# Editing a minibinder against a Sorangium carrier domain

The surface this binder covers is mostly helical, a patch of hydrophobic side chains bordered by polar and charged ones. It belongs to a carrier domain-containing protein from Sorangium, and our 87-residue minibinder lays two helices across it. All structures and outcomes here are computed rather than measured, so real binding may differ.

Target sequence: MKVRTKADVWRCVLETVEELMEDLDQEPGELTPDLTLMGDLGIKSMDVIHLILLLKDRIGRSLTYKDVFGEEQQPPGDLSLAQLSDLVCRGLRITA

Starting binder: SRYIVILVGMLPLLEEVIGELEEEHRKGSPRLKKSLRLLREFLDFIAEEFADLVKEAKKSGFKKEAEELKRQFEEIVREFEELARKN

The predicted pose of the binder on its target:
Amino acid sequence: MKVRTKADVWRCVLETVEELMEDLDQEPGELTPDLTLMGDLGIKSMDVIHLILLLKDRIGRSLTYKDVFGEEQQPPGDLSLAQLSDLVCRGLRITA
Amino acid sequence: SRYIVILVGMLPLLEEVIGELEEEHRKGSPRLKKSLRLLREFLDFIAEEFADLVKEAKKSGFKKEAEELKRQFEEIVREFEELARKN
Repeated sequence: MKVRTKADVWRCVLETVEELMEDLDQEPGELTPDLTLMGDLGIKSMDVIHLILLLKDRIGRSLTYKDVFGEEQQPPGDLSLAQLSDLVCRGLRITA
Repeated sequence: SRYIVILVGMLPLLEEVIGELEEEHRKGSPRLKKSLRLLREFLDFIAEEFADLVKEAKKSGFKKEAEELKRQFEEIVREFEELARKN
């Protein structure tokens, strides 16, 4: 899939989270932008690592740890799906 | 420096992951081998980026901080290798 728009990134994030949850034998329910990875979806830090790897492979472009967490002046914390999508958009320079 | 912020953010995530894998080891979790393969893949994925960030932090005047973060990363890798050796 070619990723060109914010909607494309959002769909990639959703598909990646669904793939991760299937791998964990978990039913995620409806995935909304406000749900957080660890607090709401209940995944562990190792699962965040797995998620980053799956996302990198799905997008196919050269993503780095910096692309996912950006150049923001804060340590990574628990991210919402919307925040993850926004970080990926910034790393891919997608504005529309 | 933004390089130091990124490096500082990586280490707590990796430390938490190591702790989770140690728990999987203690519990005899059937997923441990997969978790170890994924963490190895991730460490390989970030190794060049981590080295580049350390280099840039040194150039930006944060040599002592960068060396300490490099040492901490190397310790995490050593902990991973010990856990992988057991399994």

Each step edits the template, meaning the best design so far.

## Step 1: Glu49Ile

Grafting Glu49Ile onto the template loosens its predicted grip on the target. Glu49, on the binder's second helix, hydrogen-bonds to target Thr64 and the backbone of Tyr65 and Lys66. Isoleucine still touches Tyr65, but its side chain cannot make those bonds, which probably explains the loss. Glutamate stays.

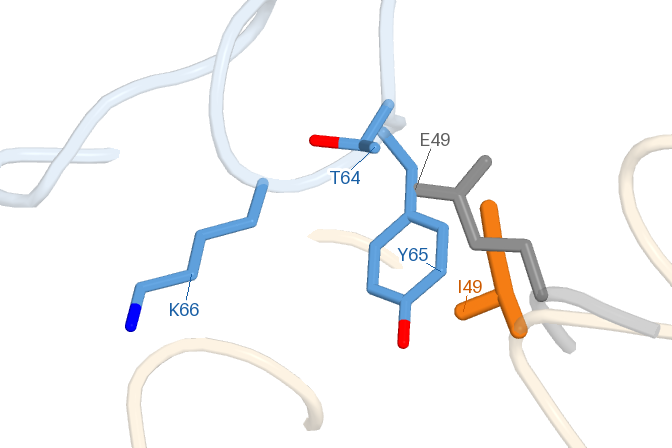
Glu49Ile, with the old side chain in gray, the new one in orange, and target Thr64, Tyr65 and Lys66 in blue. Here and below, any dashes link polar atoms that lie close in one sampled model; the text counts only contacts that most of the models share.

## Step 2: Val17Ala and Ser35His

According to the prediction, Val17Ala with Ser35His makes the binder better at holding the target. On the first helix, Val17 touches target Ser45, Met46 and Ile49, while the smaller alanine keeps Met46. On the second, histidine meets Met46 as serine did. Binder Glu16 gains a hydrogen bond to target Ser45, and binder Leu13 reaches target Val48. The helices may settle more comfortably, though neither edit can take sole credit. Both join the template.

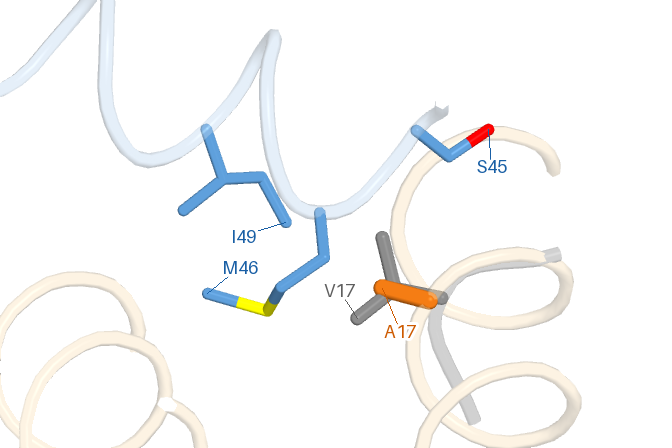
Val17Ala beside target Ser45, Met46 and Ile49.

## Step 3: Glu20Leu

For the binder carrying Glu20Leu, the modelled association is disfavored relative to the template. Glu20, on the first helix, lies against target Lys44 and hydrogen-bonds to the backbone of Ser45 and Met46. Leucine offers a hydrophobic contact with Met46 instead, apparently a poor trade at a spot with backbone groups to satisfy. The edit is dropped.

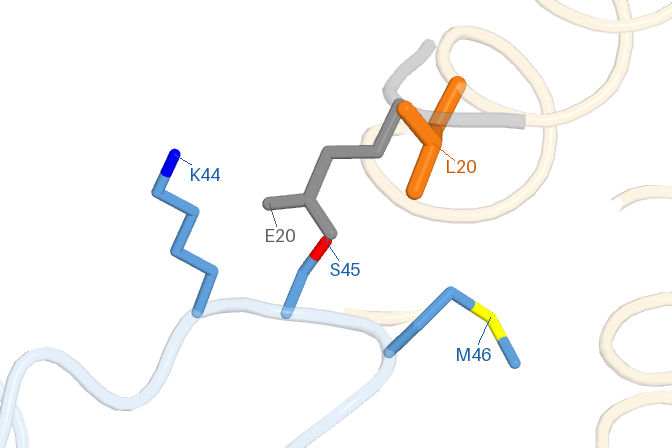
Glu20Leu with target Lys44, Ser45 and Met46.

## Step 4: Met10Leu and Leu39Met

For the Met10Leu and Leu39Met variant, the predicted affinity holds about steady. Binder position 10, on the first helix, still meets target Tyr65, and position 39, on the second, still meets target Met46. Both swaps preserve hydrophobic character and roughly the same bulk, which may be why little changes. The template stands.

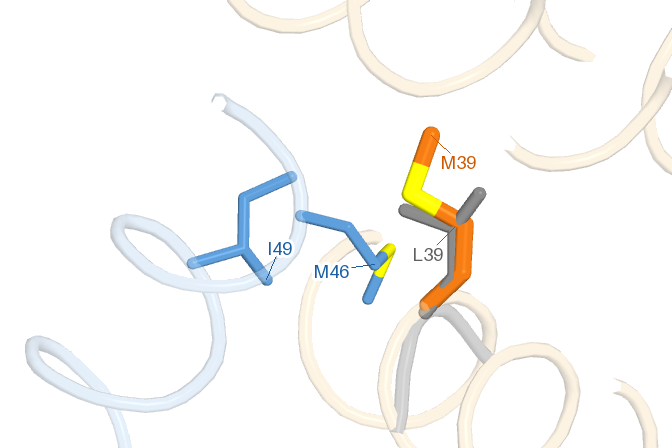
Leu39Met near target Met46 and Ile49.

## Step 5: Leu39Ala

Putting Leu39Ala into the template weakens its computed grip. Alanine still touches target Met46, but farther away binder Glu49 loses its backbone hydrogen bond to target Lys66, and binder Val5 leaves target Gln73. Since methionine is tolerated in the previous pair, bulk here may help seat the binder. Leucine stays.

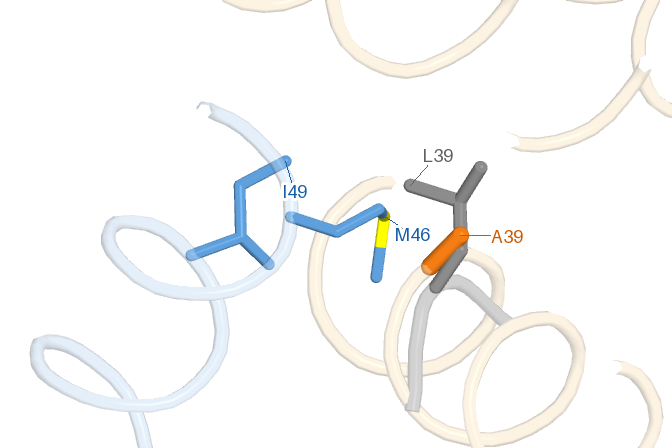
Leu39Ala alongside target Met46 and Ile49.

## Step 6: Leu21Phe and Glu41Gln

Together, Leu21Phe and Glu41Gln are predicted to make the binder far worse at holding the target. Leu21, on the first helix, rests against target Met46, whereas phenylalanine finds no lasting partner. On the second helix, Gln41 removes a negative charge near target Asp57 but only grazes target Leu53, which glutamate touched. Binder Glu49 also loses hydrogen bonds. The ring may fit poorly, but the edits cannot be separated, and neither is kept.

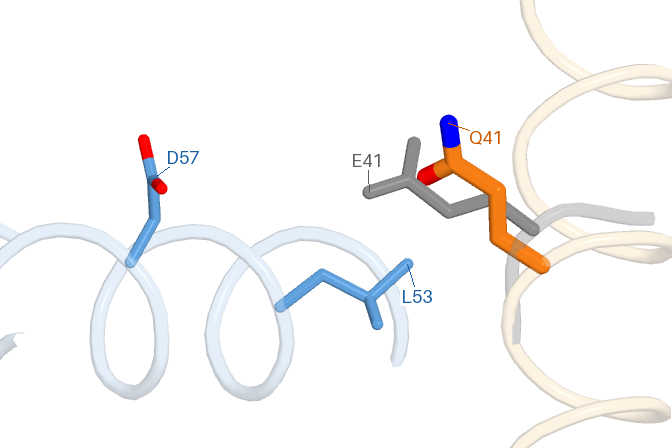
Glu41Gln with target Leu53 and Asp57.

## Step 7: Gly9Ser and Phe45Asp

With Gly9Ser and Phe45Asp, the computed association is favored over the template. On the second helix, Phe45 leans on target Lys56 and Thr64, while aspartate instead touches and hydrogen-bonds to target Tyr65. On the first, position 9 trades a glancing contact with Tyr65 for one with target Phe69. Binder Met10 shifts to target Lys66 and Phe69, and binder Glu41 no longer sits close to target Asp57.

The new polar contact and reduced repulsion may both help, even though binder Glu49 loses its bond to target Thr64. The edits are carried forward as a pair.

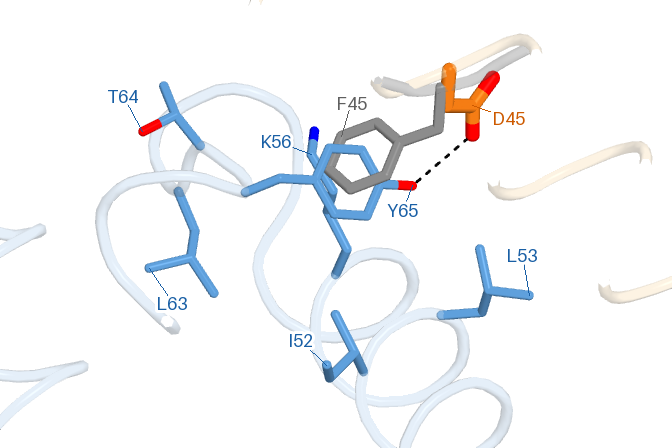
Phe45Asp among target residues including Lys56, Thr64 and Tyr65.

## Step 8: Leu38Arg and Leu53Glu

Expected affinity stays about level for Leu38Arg with Leu53Glu, both on the binder's second helix. Leu38 touches target His50 and Leu53. Arginine gives up the latter, but hydrogen-bonds to His50 and forms a salt bridge with target Asp23. The binder's own position 53 keeps touching target Lys66 and adds a salt bridge to it. These pairings may only repay the cost of taking charges out of water. Neither edit is adopted.

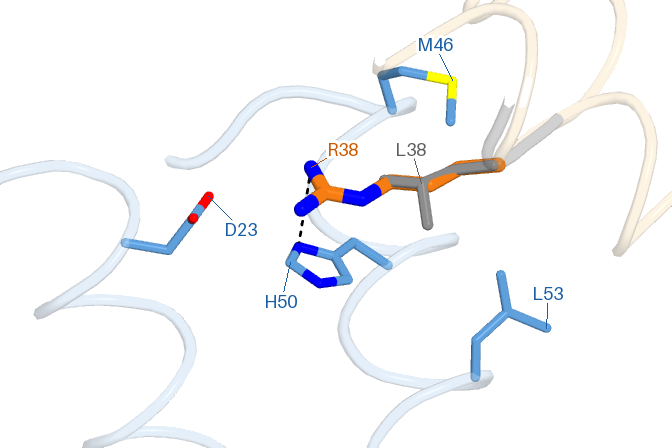
Leu38Arg with target Asp23, Met46, His50 and Leu53.

## Step 9: Arg2Lys and His35Ile

Adding Arg2Lys and His35Ile loosens the template's modelled hold. Near the binder's N terminus, lysine keeps arginine's contact with target Glu71, while Ile35 keeps histidine's contact with target Met46. However, target Ser45 loses its contact with binder Ala17 and a hydrogen bond with binder Glu20, so the cost may be indirect. The template is unchanged.

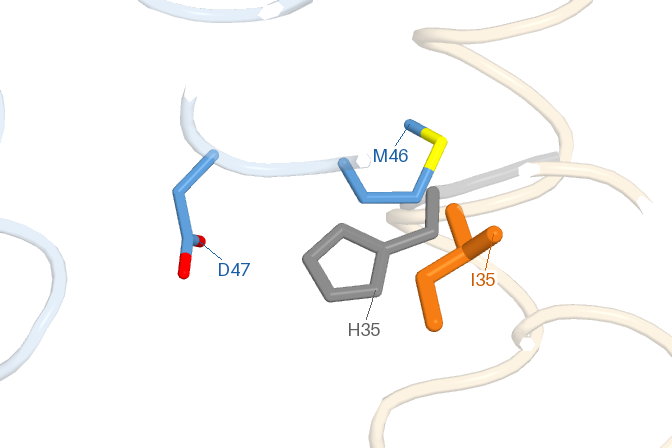
His35Ile beside target Met46 and Asp47.

## Step 10: Met10Glu and Arg31Lys

In the prediction, Met10Glu with Arg31Lys leaves the binder worse at holding the target. Met10 lies against target Lys66 and Phe69, but glutamate merely brushes Tyr65. On the second helix, Arg31 has a salt bridge to target Asp23, whereas lysine only skims Leu24. The whole binder shifts, plausibly because it loses a hydrophobic contact and a charge pair at once. Both edits are discarded.

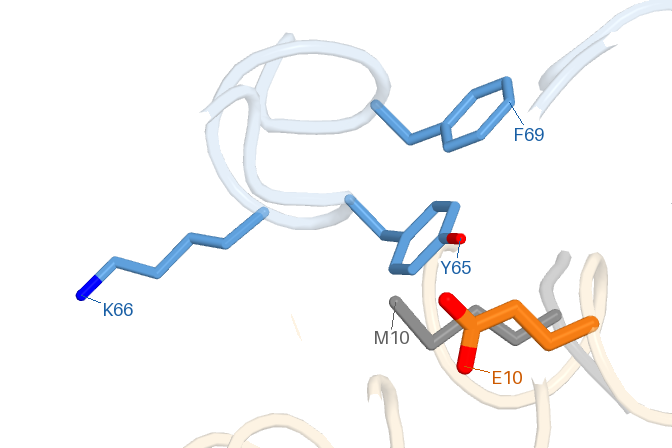
Met10Glu near target Tyr65, Lys66 and Phe69.

## Step 11: Met10Ile and Leu38Glu

For the binder carrying Met10Ile and Leu38Glu, predicted association is strongly disfavored relative to the template. Isoleucine retains target Phe69 but not Lys66. Glu38 hydrogen-bonds to target His50 and loses target Leu53. Arginine at this position reaches target Asp23, so a negative charge may be unwelcome here, although the branched Ile10 could also be responsible. Neither is kept.

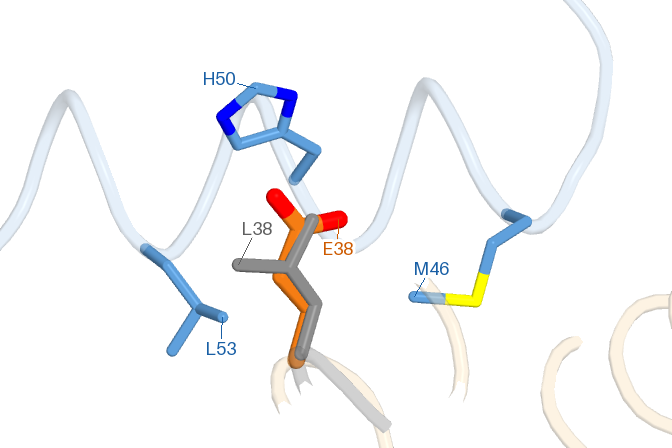
Leu38Glu with target Met46, His50 and Leu53.

## Step 12: Ile6Ser

For the Ile6Ser variant, computed affinity is essentially unchanged. Early in the first helix, Ile6 touches target Lys66 and Glu71, while serine touches Lys66 and Gly70. Binder Tyr3 also picks up Lys66 as binder Met10 lets go of it. A large hydrophobic side chain seems dispensable here, but with no gain, the template keeps isoleucine.

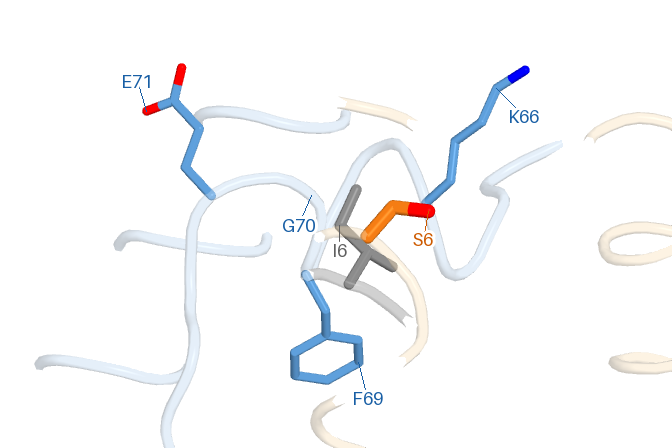
Ile6Ser beside target Lys66, Phe69, Gly70 and Glu71.

## Step 13: Glu41Lys

Grafting Glu41Lys onto the template improves its predicted grip. Both side chains rest against target Leu53, so the contacts do not explain the gain. One possibility is a longer-range attraction between lysine and target Asp57, which lies near this position in earlier designs. Lys41 enters the template.

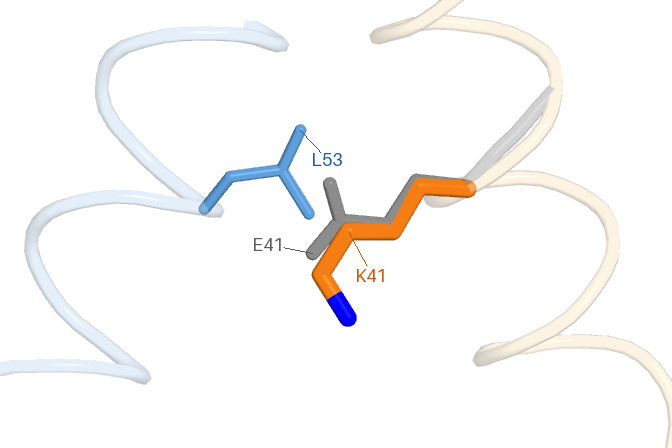
Glu41Lys next to target Leu53.

## Step 14: Ile46Lys and Glu49Ser

Ile46Lys with Glu49Ser is expected to make the binder far worse at holding the target. Both original residues reach from the second helix to target Tyr65, and Glu49 hydrogen-bonds to the backbone there and at Lys66. Neither replacement keeps a stable contact, and the binder shifts. Serine is probably too short to make those bonds, and lysine may be a poor substitute against the aromatic ring. Both are dropped.

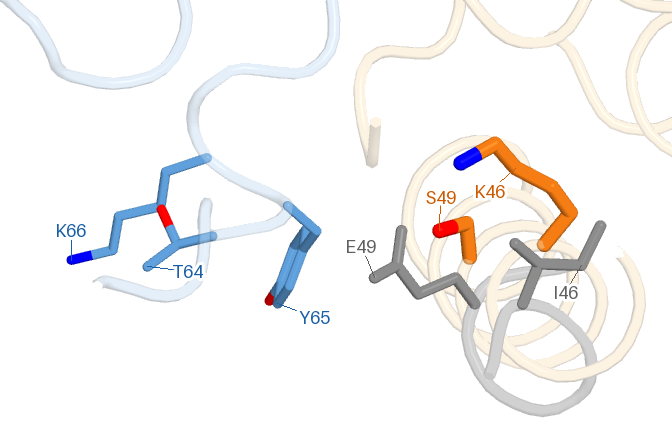
Glu49Ser and Ile46Lys with target Thr64, Tyr65 and Lys66.

## Step 15: Met10Val and Leu13Phe

With Met10Val and Leu13Phe, modelled association is less favorable than for the template. Valine keeps target Phe69 but loses Lys66. A turn along the first helix, phenylalanine retains leucine's contacts with target Ser45, Val48, Ile49 and Phe69 and adds Pro76, while binder Ser9 loses Phe69. Valine's shorter reach or crowding by the ring could outweigh the added contact. The template stands.

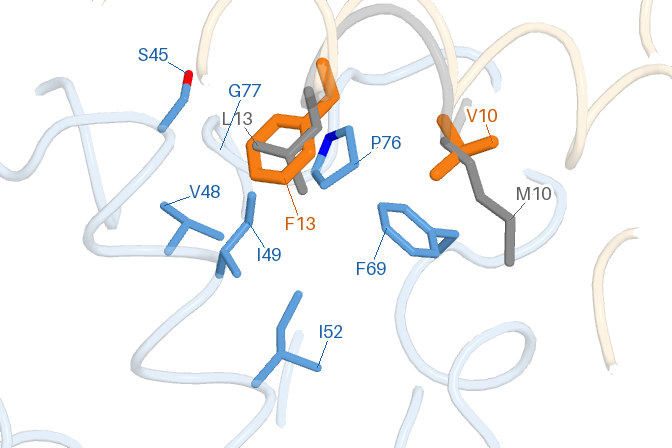
Leu13Phe and Met10Val among target residues including Val48, Ile49, Phe69 and Pro76.

## Step 16: Lys34Arg

For the Lys34Arg variant, predicted affinity holds roughly steady. Either side chain reaches from the second helix to form a salt bridge with target Asp23, suggesting that the two positive groups serve equally well. Lysine stays.

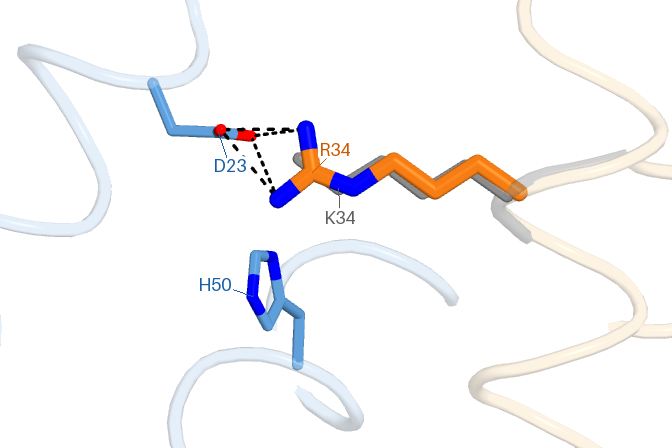
Lys34Arg with target Asp23 and His50.

## The resulting design

The best design carries Gly9Ser, Val17Ala, Ser35His, Glu41Lys and Phe45Asp. It is predicted to hold the target far better than the starting binder, and its interface is modelled with confidence.

Final binder: SRYIVILVSMLPLLEEAIGELEEEHRKGSPRLKKHLRLLRKFLDDIAEEFADLVKEAKKSGFKKEAEELKRQFEEIVREFEELARKN

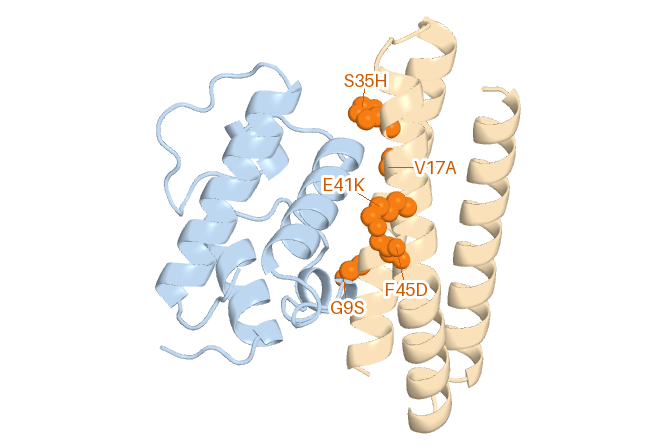
The final complex, with the target in pale blue, the binder in pale orange and side chains that differ from the start as orange spheres.

## What this target wants from a binder

The predictions favor a hydrophobic center held between polar anchors. Binder Glu20 hydrogen-bonds to the target backbone at Ser45 and Met46, and binder Glu49 does so at Tyr65 and Lys66. Replacing either alone with a hydrophobic residue weakens predicted binding.

Between them, binder Leu13 and Phe42 cover the patch around target Ile49, though Phe42 is never varied. Binder Leu21 and Leu39 meet target Met46, binder Leu38 meets target His50 and Leu53, and binder Ile46 meets target Tyr65. Leucine or methionine appears to suit binder positions 10 and 39.

Around the binder's rim, the predictions favor lysine at 41 and accept lysine or arginine at 34, which joins Arg31 in pairing with target Asp23. They also favor binder Ala17 together with His35, and Ser9 together with Asp45, while position 6 tolerates serine.

The clearest things to avoid are removing either glutamate anchor and shrinking Leu39 to alanine. Other warnings for the binder come only from paired edits: phenylalanine at 13 or 21, glutamate at 38, lysine at 46, and glutamate, isoleucine or valine at 10. An added contact is no guarantee of a predicted gain, especially when it displaces one already there.